# An antibody Fv against a MIP18 family-like protein

We begin with an antibody Fv seated on a MIP18 family-like domain-containing protein from Bacteroidota.

The target sequence: MDTEEMKILEMLKKVIDPELMVNIIDLGLVYGATFDAAGRQIDVALTLTSPGCPMGGIIIEDAQQTLESNYPGFNVNINLVWEPAWSIERLSAKGKAELGFS

The starting design: VH: QVQLKQSGAELVRPGASVKLSCKASGYTFTDGKINWLKKRPGQGLEWIARIVPKLGGAYYNENFKDKATLTAEKSSSNVYMQLSSLTSEDSAVYFCARTTIINTGDGTKTLDVWGTGTTVTVSS VL: DIVMTQSQKFMSTSGGDRVSITCKTSQNVDNELAWFQQKPGQSPKLLIYSASNRYTGVSDRFTGSGSGTEFIFTISYAQSEDLADYFCHQTDDPVLTFGAGTKLELK

This is the structural model for those sequences.
């Protein structure tokens, strides 16, 4: 993962699931990000804790706006993906602490 | 109005246990996280643990994992903290406080609503 | 754990003066810092969140600044009702930690 992709992941820590009160990086919802400077393109692979998650639209919109505000003139695409399925193992140590898992 | 109502003062003997309560009202109980904190004279606040009623899990400060046990009762909107094997070091005021998101745009979480505190006195 | 250090245990005011309290953190917390006021026999009251944002209903005499590891809380015109303990709290790590507090007293 390159330096700009790491910056994108750091920016996405500002995006939280308002139901769980944990950011999407610590929830393990971001499977990857790509940065194409020449094409002015950012792609984020995002999942949700379940297909019926009521917060999905809010999370996608927040991620989109967060990256657009930091990369003016870039095309930002938040790609909702379901494979592999999200599971509790994807929580970071901080995510586990926030949600009461040891 | 969002409110956390704590149980009354406790006078207990060394070696005993005590169970403190924190009743939430004015919001959907499963939408919040409840923290317990300890305040002793001349010392800063110590965070004990957090319980997440929606998920039923609790996370403990390492220094309190053998001292405190948190439970929640969704039907009554109560959170409980049991303190075991009491010593004089456990004499303190104990607060419950709710974690909430103040601004979804910046994701800030804070302890916006506090209970009034429960004084526990461990005597001989 | 993130250690929160308030080097001043006590601060004095004659009333009407500017008072500043410093909080240092053992690691970078970005802007994830809050300031609380606590009076004897009362629960803590949130004043500042996100380092510089006033909570609802808080007087504009209270301001916060800083980021990273060093933060300043300022009372621009101290009044008698401001005599209290003030402590910082980091919101970056799920293990919650607090400064030991600074007591504002009359000279």
């Amino acid at each position: 993962m390159d330096t700009e992709e790491m910056k994108i992941l750091e920016m996405l820590k500002k995006v939280i699931d308002p139901e769980l009160m944990v950011n999407i990086i610590d929830l393990g919802l971001v499977y990857g990000a790509t940065f194409d400077a020449a094409g002015r393109q950012i792609d984020v692979a995002l999942t949700l804790t379940s297909p019926g998650c009521p917060m999905g639209g809010i999370i996608i919109e927040d991620a989109q706006q967060t990256l657009e505000s930091n990369y003016p003139g870039f095309n930002v695409n938040i790609n909702l993906v379901w494979e592999p399925a999200w599971s509790i193992e994807r929580l970071s140590a901080k995510g586990k602490a926030e949600l009461g898992f040891s | 109005q969002v409110q956390l109502k704590q149980s009354g003062a406790e006078l207990v003997r060394p070696g005993a246990s005590v169970k403190l309560s924190c009743k939430a009202s004015g919001y959907t109980f499963t939408d919040g996280k409840i923290n317990w904190l300890k305040k002793r004279p001349g010392q800063g606040l110590e965070w004990i643990a957090r319980i997440v009623p929606k998920l039923g899990g609790a996370y403990y400060n390492e220094n309190f994992k053998d001292k405190a046990t948190l439970t929640a009762e969704k039907s009554s909107s109560n959170v409980y903290m049991q303190l075991s094997s009491l010593t004089s070091e456990d004499s303190a005021v104990y607060f419950c406080a709710r974690t909430t998101i103040i601004n979804t745009g910046d994701g800030t979480k804070t302890l916006d609503v506090w209970g009034t505190g429960t004084t526990v006195t461990v005597s001989s | 754990d993130i250690v929160m250090t308030q080097s001043q245990k006590f601060m004095s005011t004659s009333g009407g003066d500017r008072v500043s309290i410093t909080c240092k953190t053992s690691q970078n917390v970005d802007n994830e810092l809050a300031w609380f006021q606590q009076k004897p026999g009362q629960s803590p009251k949130l004043l500042i969140y996100s380092a510089s944002n006033r909570y609802t209903g808080v007087s504009d005499r209270f301001t916060g600044s800083g980021s990273g590891t060093e933060f300043i809380f300022t009372i621009s015109y101290a009044q008698s009702e401001d005599l209290a303990d003030y402590f910082c709290h980091q919101t970056d790590d799920p293990v919650l930690t607090f400064g030991a507090g600074t007591k504002l007293e009359l000279k």

These structures and outcomes are model predictions, and experiments might show something different. HC and LC mark the antibody's heavy and light chains, each numbered sequentially, and residues without either label are the target's.

The Fv spanned two patches, the loop around Met21 and the helix around Glu98. HC Lys33 and HC Lys109 bridged them, packing against Met21 and pairing with Glu98. CDR-H2 reached Glu19, Ala97 and Leu99, while CDR-L3 lay along the helix. Each variant was built on and compared with the best design so far, the reference.

## HC Gly57His and LC Pro94Val

Predicted engagement of the target waned sharply. HC Gly57 had grazed Leu99 and Gly100, and LC Pro94 had rested on Lys94, Ala97 and Glu98. The variant had no reliable pose, and we cannot say which change was responsible.

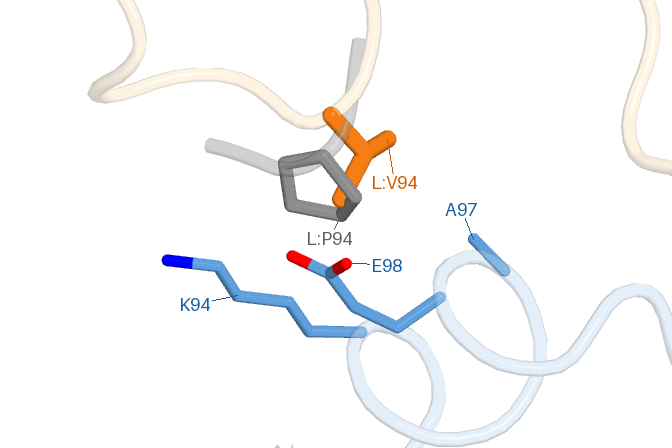
LC Pro94Val beside Lys94, Ala97 and Glu98, with the old side chain gray, the new one orange and target residues blue. Dashes in these pictures mark polar contacts in a single prediction; the text follows the consensus of the predictions, so the two can differ.

## HC Lys33Leu, Val52Leu and Lys54Tyr

Under these changes, expected affinity fell steeply. The lysines had formed salt bridges with Glu98 and Glu19, and HC Val52 had packed against Leu99. Lost charge or added bulk might be to blame, but no dependable pose emerged to tell us.

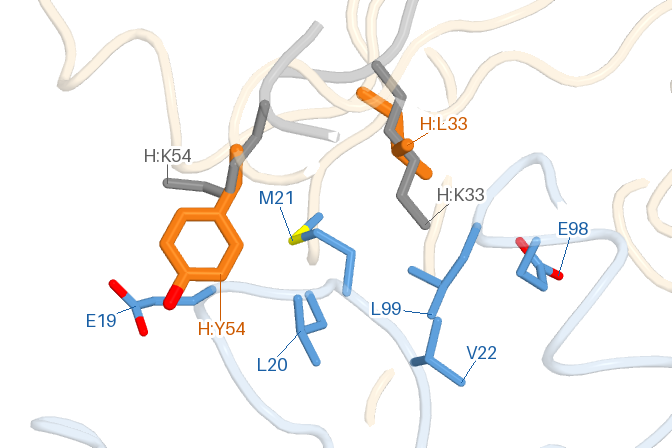
HC Lys33Leu and Lys54Tyr near Glu19, Met21 and Glu98.

## HC Tyr59Asp and Lys109Ala

This variant's modelled grip was far looser, and its placement uncertain. HC Tyr59 had covered Ala97, while HC Lys109, in CDR-H3, had held Met21 and Glu98. Adding an acid and removing a base plausibly suited this acidic target poorly.

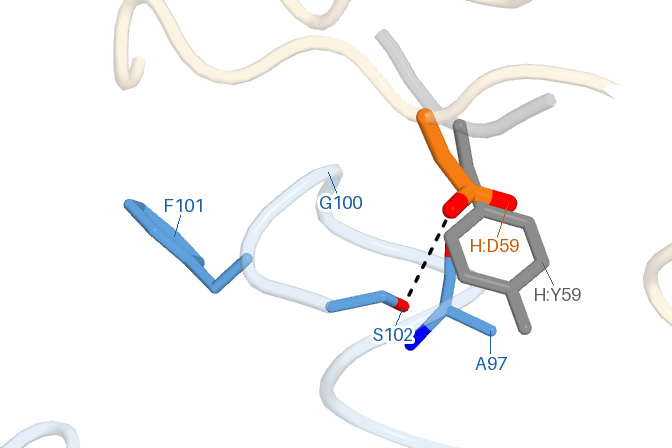
HC Tyr59Asp near Ala97 and Gly100.

## LC Asp93Asn

For this CDR-L3 change, predicted binding was lower. The aspartate had only brushed Lys94, and the asparagine made no lasting contact. Perhaps the negative charge had attracted that lysine even without a salt bridge.

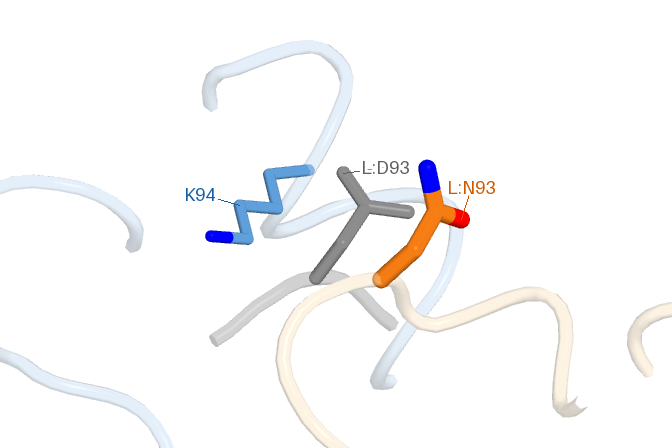
LC Asp93Asn beside Lys94.

## HC Arg50His

With histidine here in CDR-H2, the computed hold loosened. Arginine had hydrogen-bonded to the Ala97 backbone; histidine did too, and also bonded to and packed on Glu98. LC Asp92 gained a backbone hydrogen bond to Lys94. But HC Lys33 lost its bonds to the Leu20, Met21 and Glu98 backbones, which may have outweighed those gains.

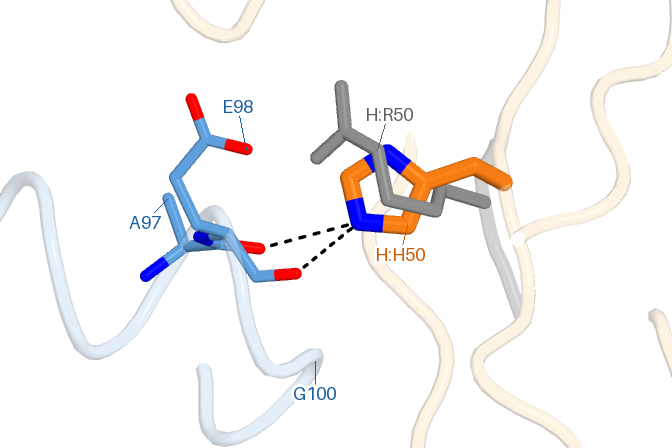
HC Arg50His near Ala97, Glu98 and Gly100.

## HC Asp31Thr and Arg50His

This pair was predicted to make a better binder. In CDR-H1, HC Asp31 had skimmed Met21, whereas threonine skimmed Pro18 and Glu19. HC His50 bonded to the backbone of Glu98 instead of Ala97. HC Lys33 again lost its backbone bonds, but now HC Gly32 hydrogen-bonded to Pro18, backbone to backbone, and HC Val52 and Lys54 packed against Leu20.

Since histidine alone had fared worse, threonine made the difference in this pairing, perhaps by removing a negative charge near Glu19. Both changes entered the reference.

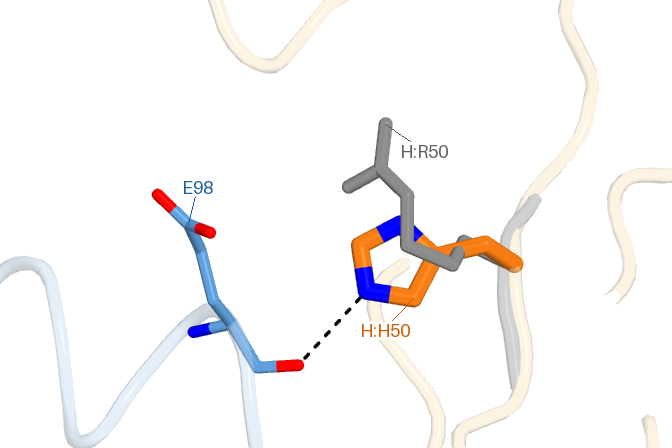
HC Arg50His beside Glu98, with the old binder laid onto the new pose.

## HC Val52Ala, Gly57Asn and Gly105Tyr

Modelled engagement dropped drastically, leaving no trustworthy pose. HC Val52 had packed on Leu20 and Leu99, HC Gly57 had lain near Leu99, and the backbone of HC Gly105 had bonded to Asp62. Any of these sites could have mattered.

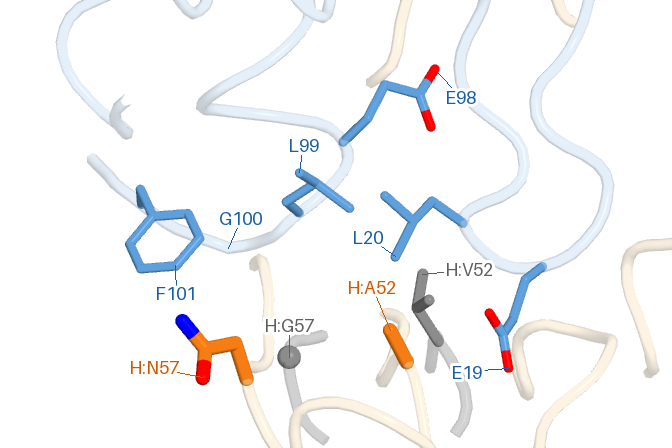
HC Gly57Asn and Val52Ala near Leu20, Leu99 and Gly100.

## HC Lys54Asn

Under this change, predicted affinity went down. Asparagine kept the packing on Leu20 but replaced the Glu19 salt bridge with a hydrogen bond. Although HC Lys33 gained a salt bridge with Glu98, a neutral amide was apparently a poorer partner for Glu19.

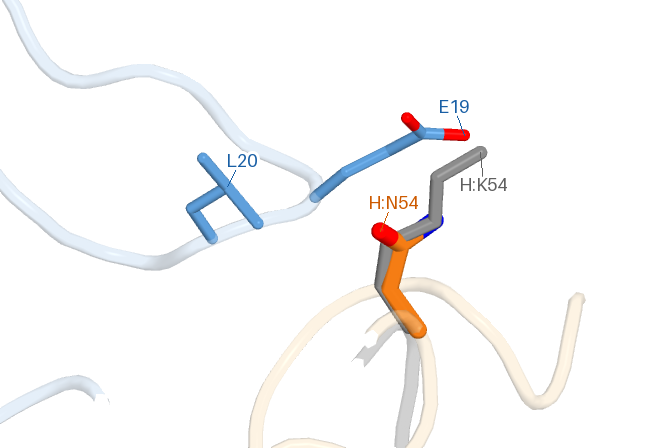
HC Lys54Asn beside Glu19 and Leu20.

## HC Val52Ala

This variant's expected grip was much looser, with no settled pose. Valine had touched both Leu20 and Leu99, linking the two patches, and alanine probably left a hydrophobic gap. This change alone could account for the earlier triple variant's result.

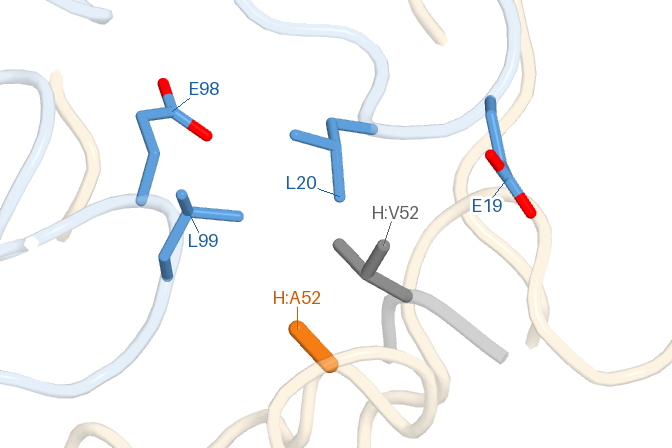
HC Val52Ala near Leu20 and Leu99.

## HC Leu55Ile

For this CDR-H2 change, computed binding was higher, and it joined the reference. Both side chains packed on Leu20, Leu99 and Phe101, so the contacts don't explain the gain. Isoleucine's branching may simply have fitted that hydrophobic surface better.

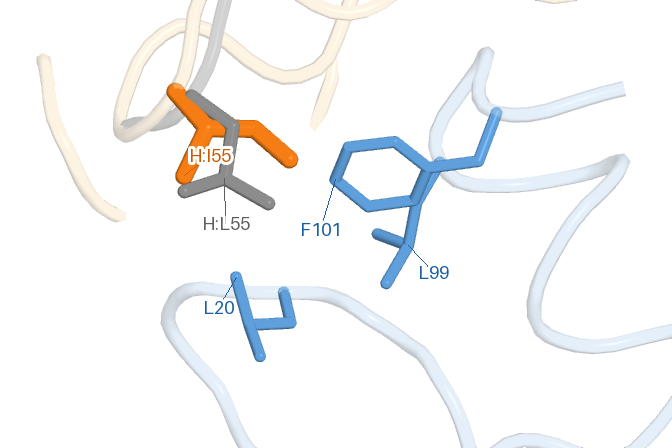
HC Leu55Ile against Leu20, Leu99 and Phe101.

## HC Val52Ser, HC Asp106Glu and LC Leu96Tyr

With these changes, the predicted hold loosened greatly, and the pose became unreliable. HC Asp106 had only grazed Lys14, and LC Leu96 had made no consistent contact. Given the alanine result, a small polar serine facing Leu20 and Leu99 was the likeliest cause, though it was not tested alone.

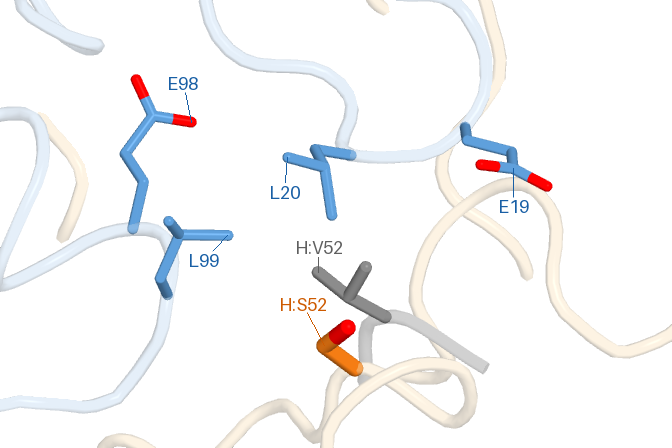
HC Val52Ser near Leu20 and Leu99.

## HC Gly105Ala

The prediction called this a roughly neutral change, so the reference stood. Glycine's backbone bond to Asp62 gave way to glancing contact with Lys14 and Thr66, suggesting that this CDR-H3 bond contributed little.

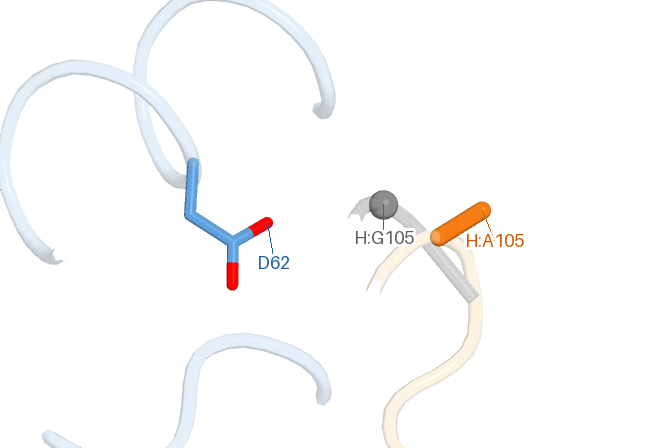
HC Gly105Ala near Asp62.

## HC Lys33Leu, HC Gly57Asn and LC Pro94Val

Predicted engagement intensified, and all three changes were carried forward. HC Leu33 kept the packing on Met21 while giving up the Glu98 salt bridge. HC Asn57 hydrogen-bonded to the Leu99 backbone, which glycine had merely approached. LC Val94 stayed on Glu98 but left Lys94. Elsewhere, HC Lys109 gained a bond to the Met21 backbone, HC Ile55 left Leu20, and HC Gly105 released Asp62.

No single change can take the credit. Notice that each had appeared earlier in a variant that fared far worse, with different companions and a different reference.

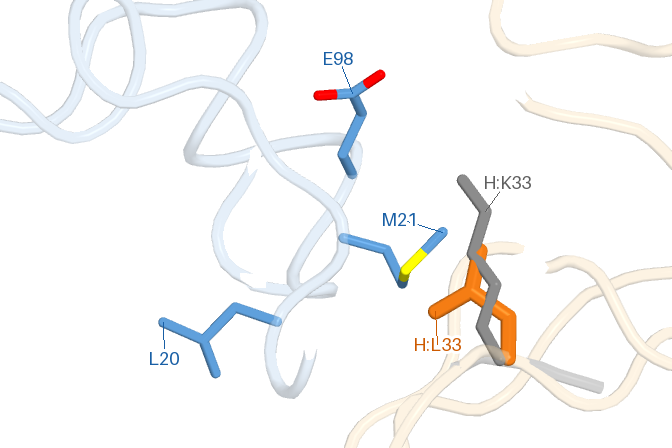
HC Lys33Leu near Leu20, Met21 and Glu98.

## HC Thr104Ser

Under this change, modelled affinity held steady, and the reference was kept. Both residues only brushed Lys14 and Asp62, so threonine's methyl group evidently did little at this edge.

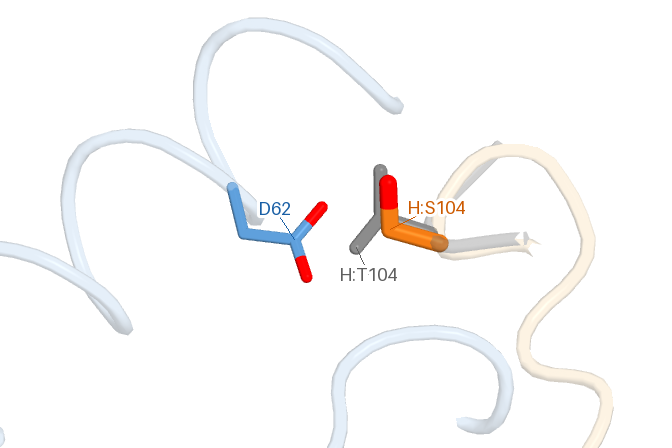
HC Thr104Ser near Asp62.

## HC Leu33Ile and Tyr59Thr

This variant's predicted grip was about the same, and neither change was retained. HC Ile33 still packed on Met21. HC Thr59 traded tyrosine's packing on Ala97 for hydrogen bonds to the Ala97, Glu98 and Gly100 backbones. LC Val94 reached Ala97, but HC Val52 lost Leu99, so gains and losses may have cancelled.

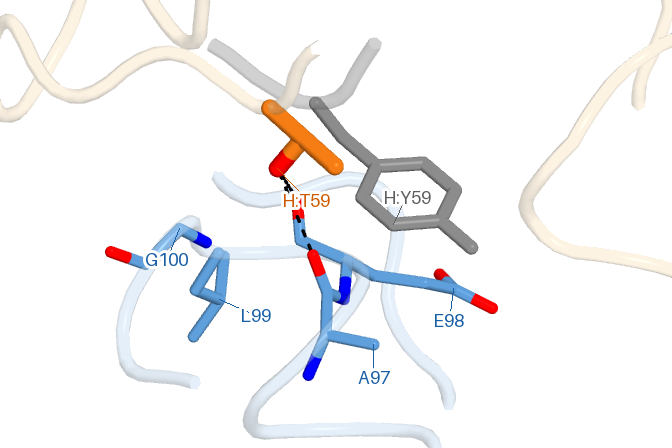
HC Tyr59Thr beside Ala97, Glu98 and Gly100.

## HC Gly32Glu

For this CDR-H1 change, expected binding was much lower. Glutamate kept the backbone bond to Pro18 and even added packing on Met21, so the contacts don't explain the drop. A charge near Glu19, or strain where glycine had fitted, might.

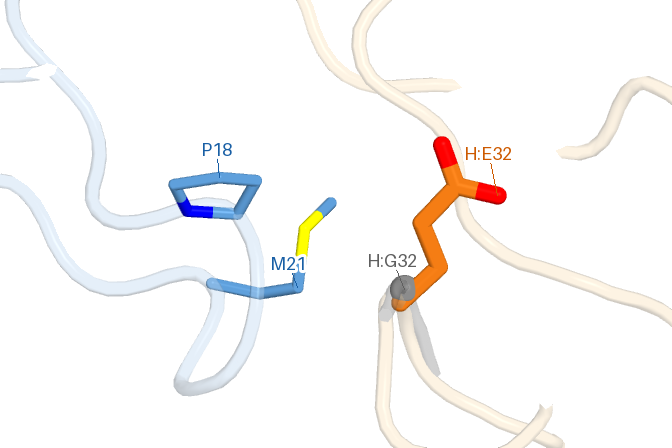
HC Gly32Glu beside Pro18 and Met21.

## HC Leu33Val and Thr104Arg

With this pair, the computed hold was essentially unchanged, and the reference remained. HC Val33 still packed on Met21, HC Arg104 turned a passing contact into salt bridges with Glu61 and Asp62, and HC Lys54 regained Leu20. Charge pairs at the rim may earn little, or the smaller valine may have offset them.

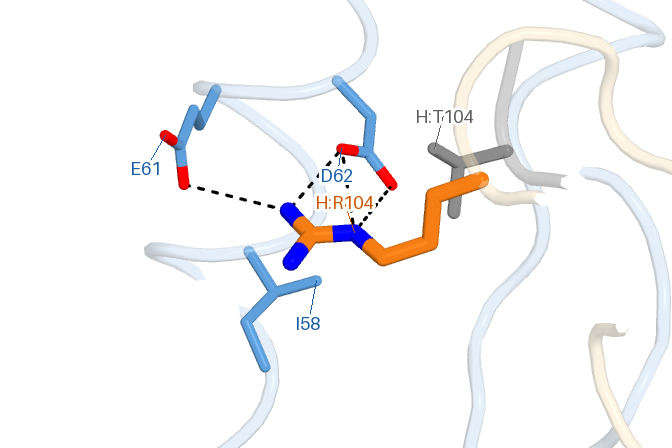
HC Thr104Arg near Ile58, Glu61 and Asp62.

## HC Val52Asn, Lys54Tyr and Ile101Pro

The prediction marked this as a far worse binder, without a credible pose. HC Val52 had packed on Leu20 and Leu99, HC Lys54 had paired with Glu19, and HC Ile101 had covered Ile16, Pro18 and Met21. Each replacement plausibly disturbed a central contact.

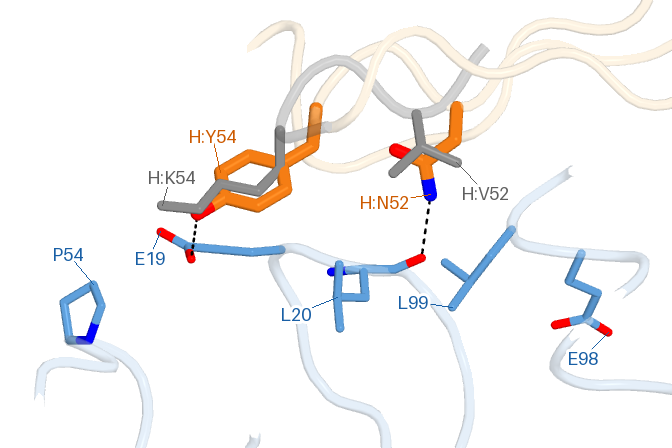
HC Val52Asn and Lys54Tyr near Glu19, Leu20 and Leu99.

## The final design and what this target wants

The best design carried HC Asp31Thr, Lys33Leu, Arg50His, Leu55Ile and Gly57Asn, plus LC Pro94Val. It was predicted to bind far better than the start, with a confidently modelled interface.

Its sequence: VH: QVQLKQSGAELVRPGASVKLSCKASGYTFTTGLINWLKKRPGQGLEWIAHIVPKIGNAYYNENFKDKATLTAEKSSSNVYMQLSSLTSEDSAVYFCARTTIINTGDGTKTLDVWGTGTTVTVSS VL: DIVMTQSQKFMSTSGGDRVSITCKTSQNVDNELAWFQQKPGQSPKLLIYSASNRYTGVSDRFTGSGSGTEFIFTISYAQSEDLADYFCHQTDDVVLTFGAGTKLELK

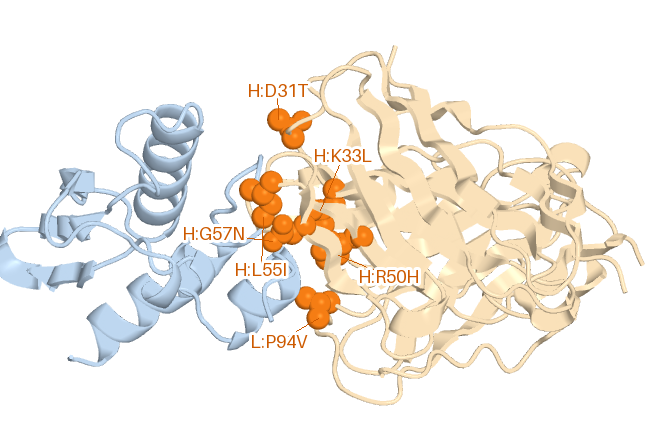
The final complex, with the target pale blue, the binder pale orange and side chains that differ from the start as orange spheres.

The predictions favored a hydrophobic center: valine at HC 52 against Leu20 and Leu99, isoleucine at HC 55 against Leu99 and Phe101, and an aliphatic side chain at HC 33 on Met21. Around it, they favored lysine at HC 54 for Glu19, and glycine at HC 32 beside Pro18. HC Ile101 on the target loop and HC Lys109 between Met21 and Glu98 also belonged to this core, though neither was changed alone.

HC His50 and Asn57 supplied hydrogen bonds to the helix backbone, with histidine favored only in the company of HC Thr31. HC 104 and 105 tolerated the changes tried. The predictions argued against shrinking HC Val52, and every variant that replaced it fared far worse. They also disfavored glutamate at HC 32 and neutralizing HC Lys54 or LC Asp93.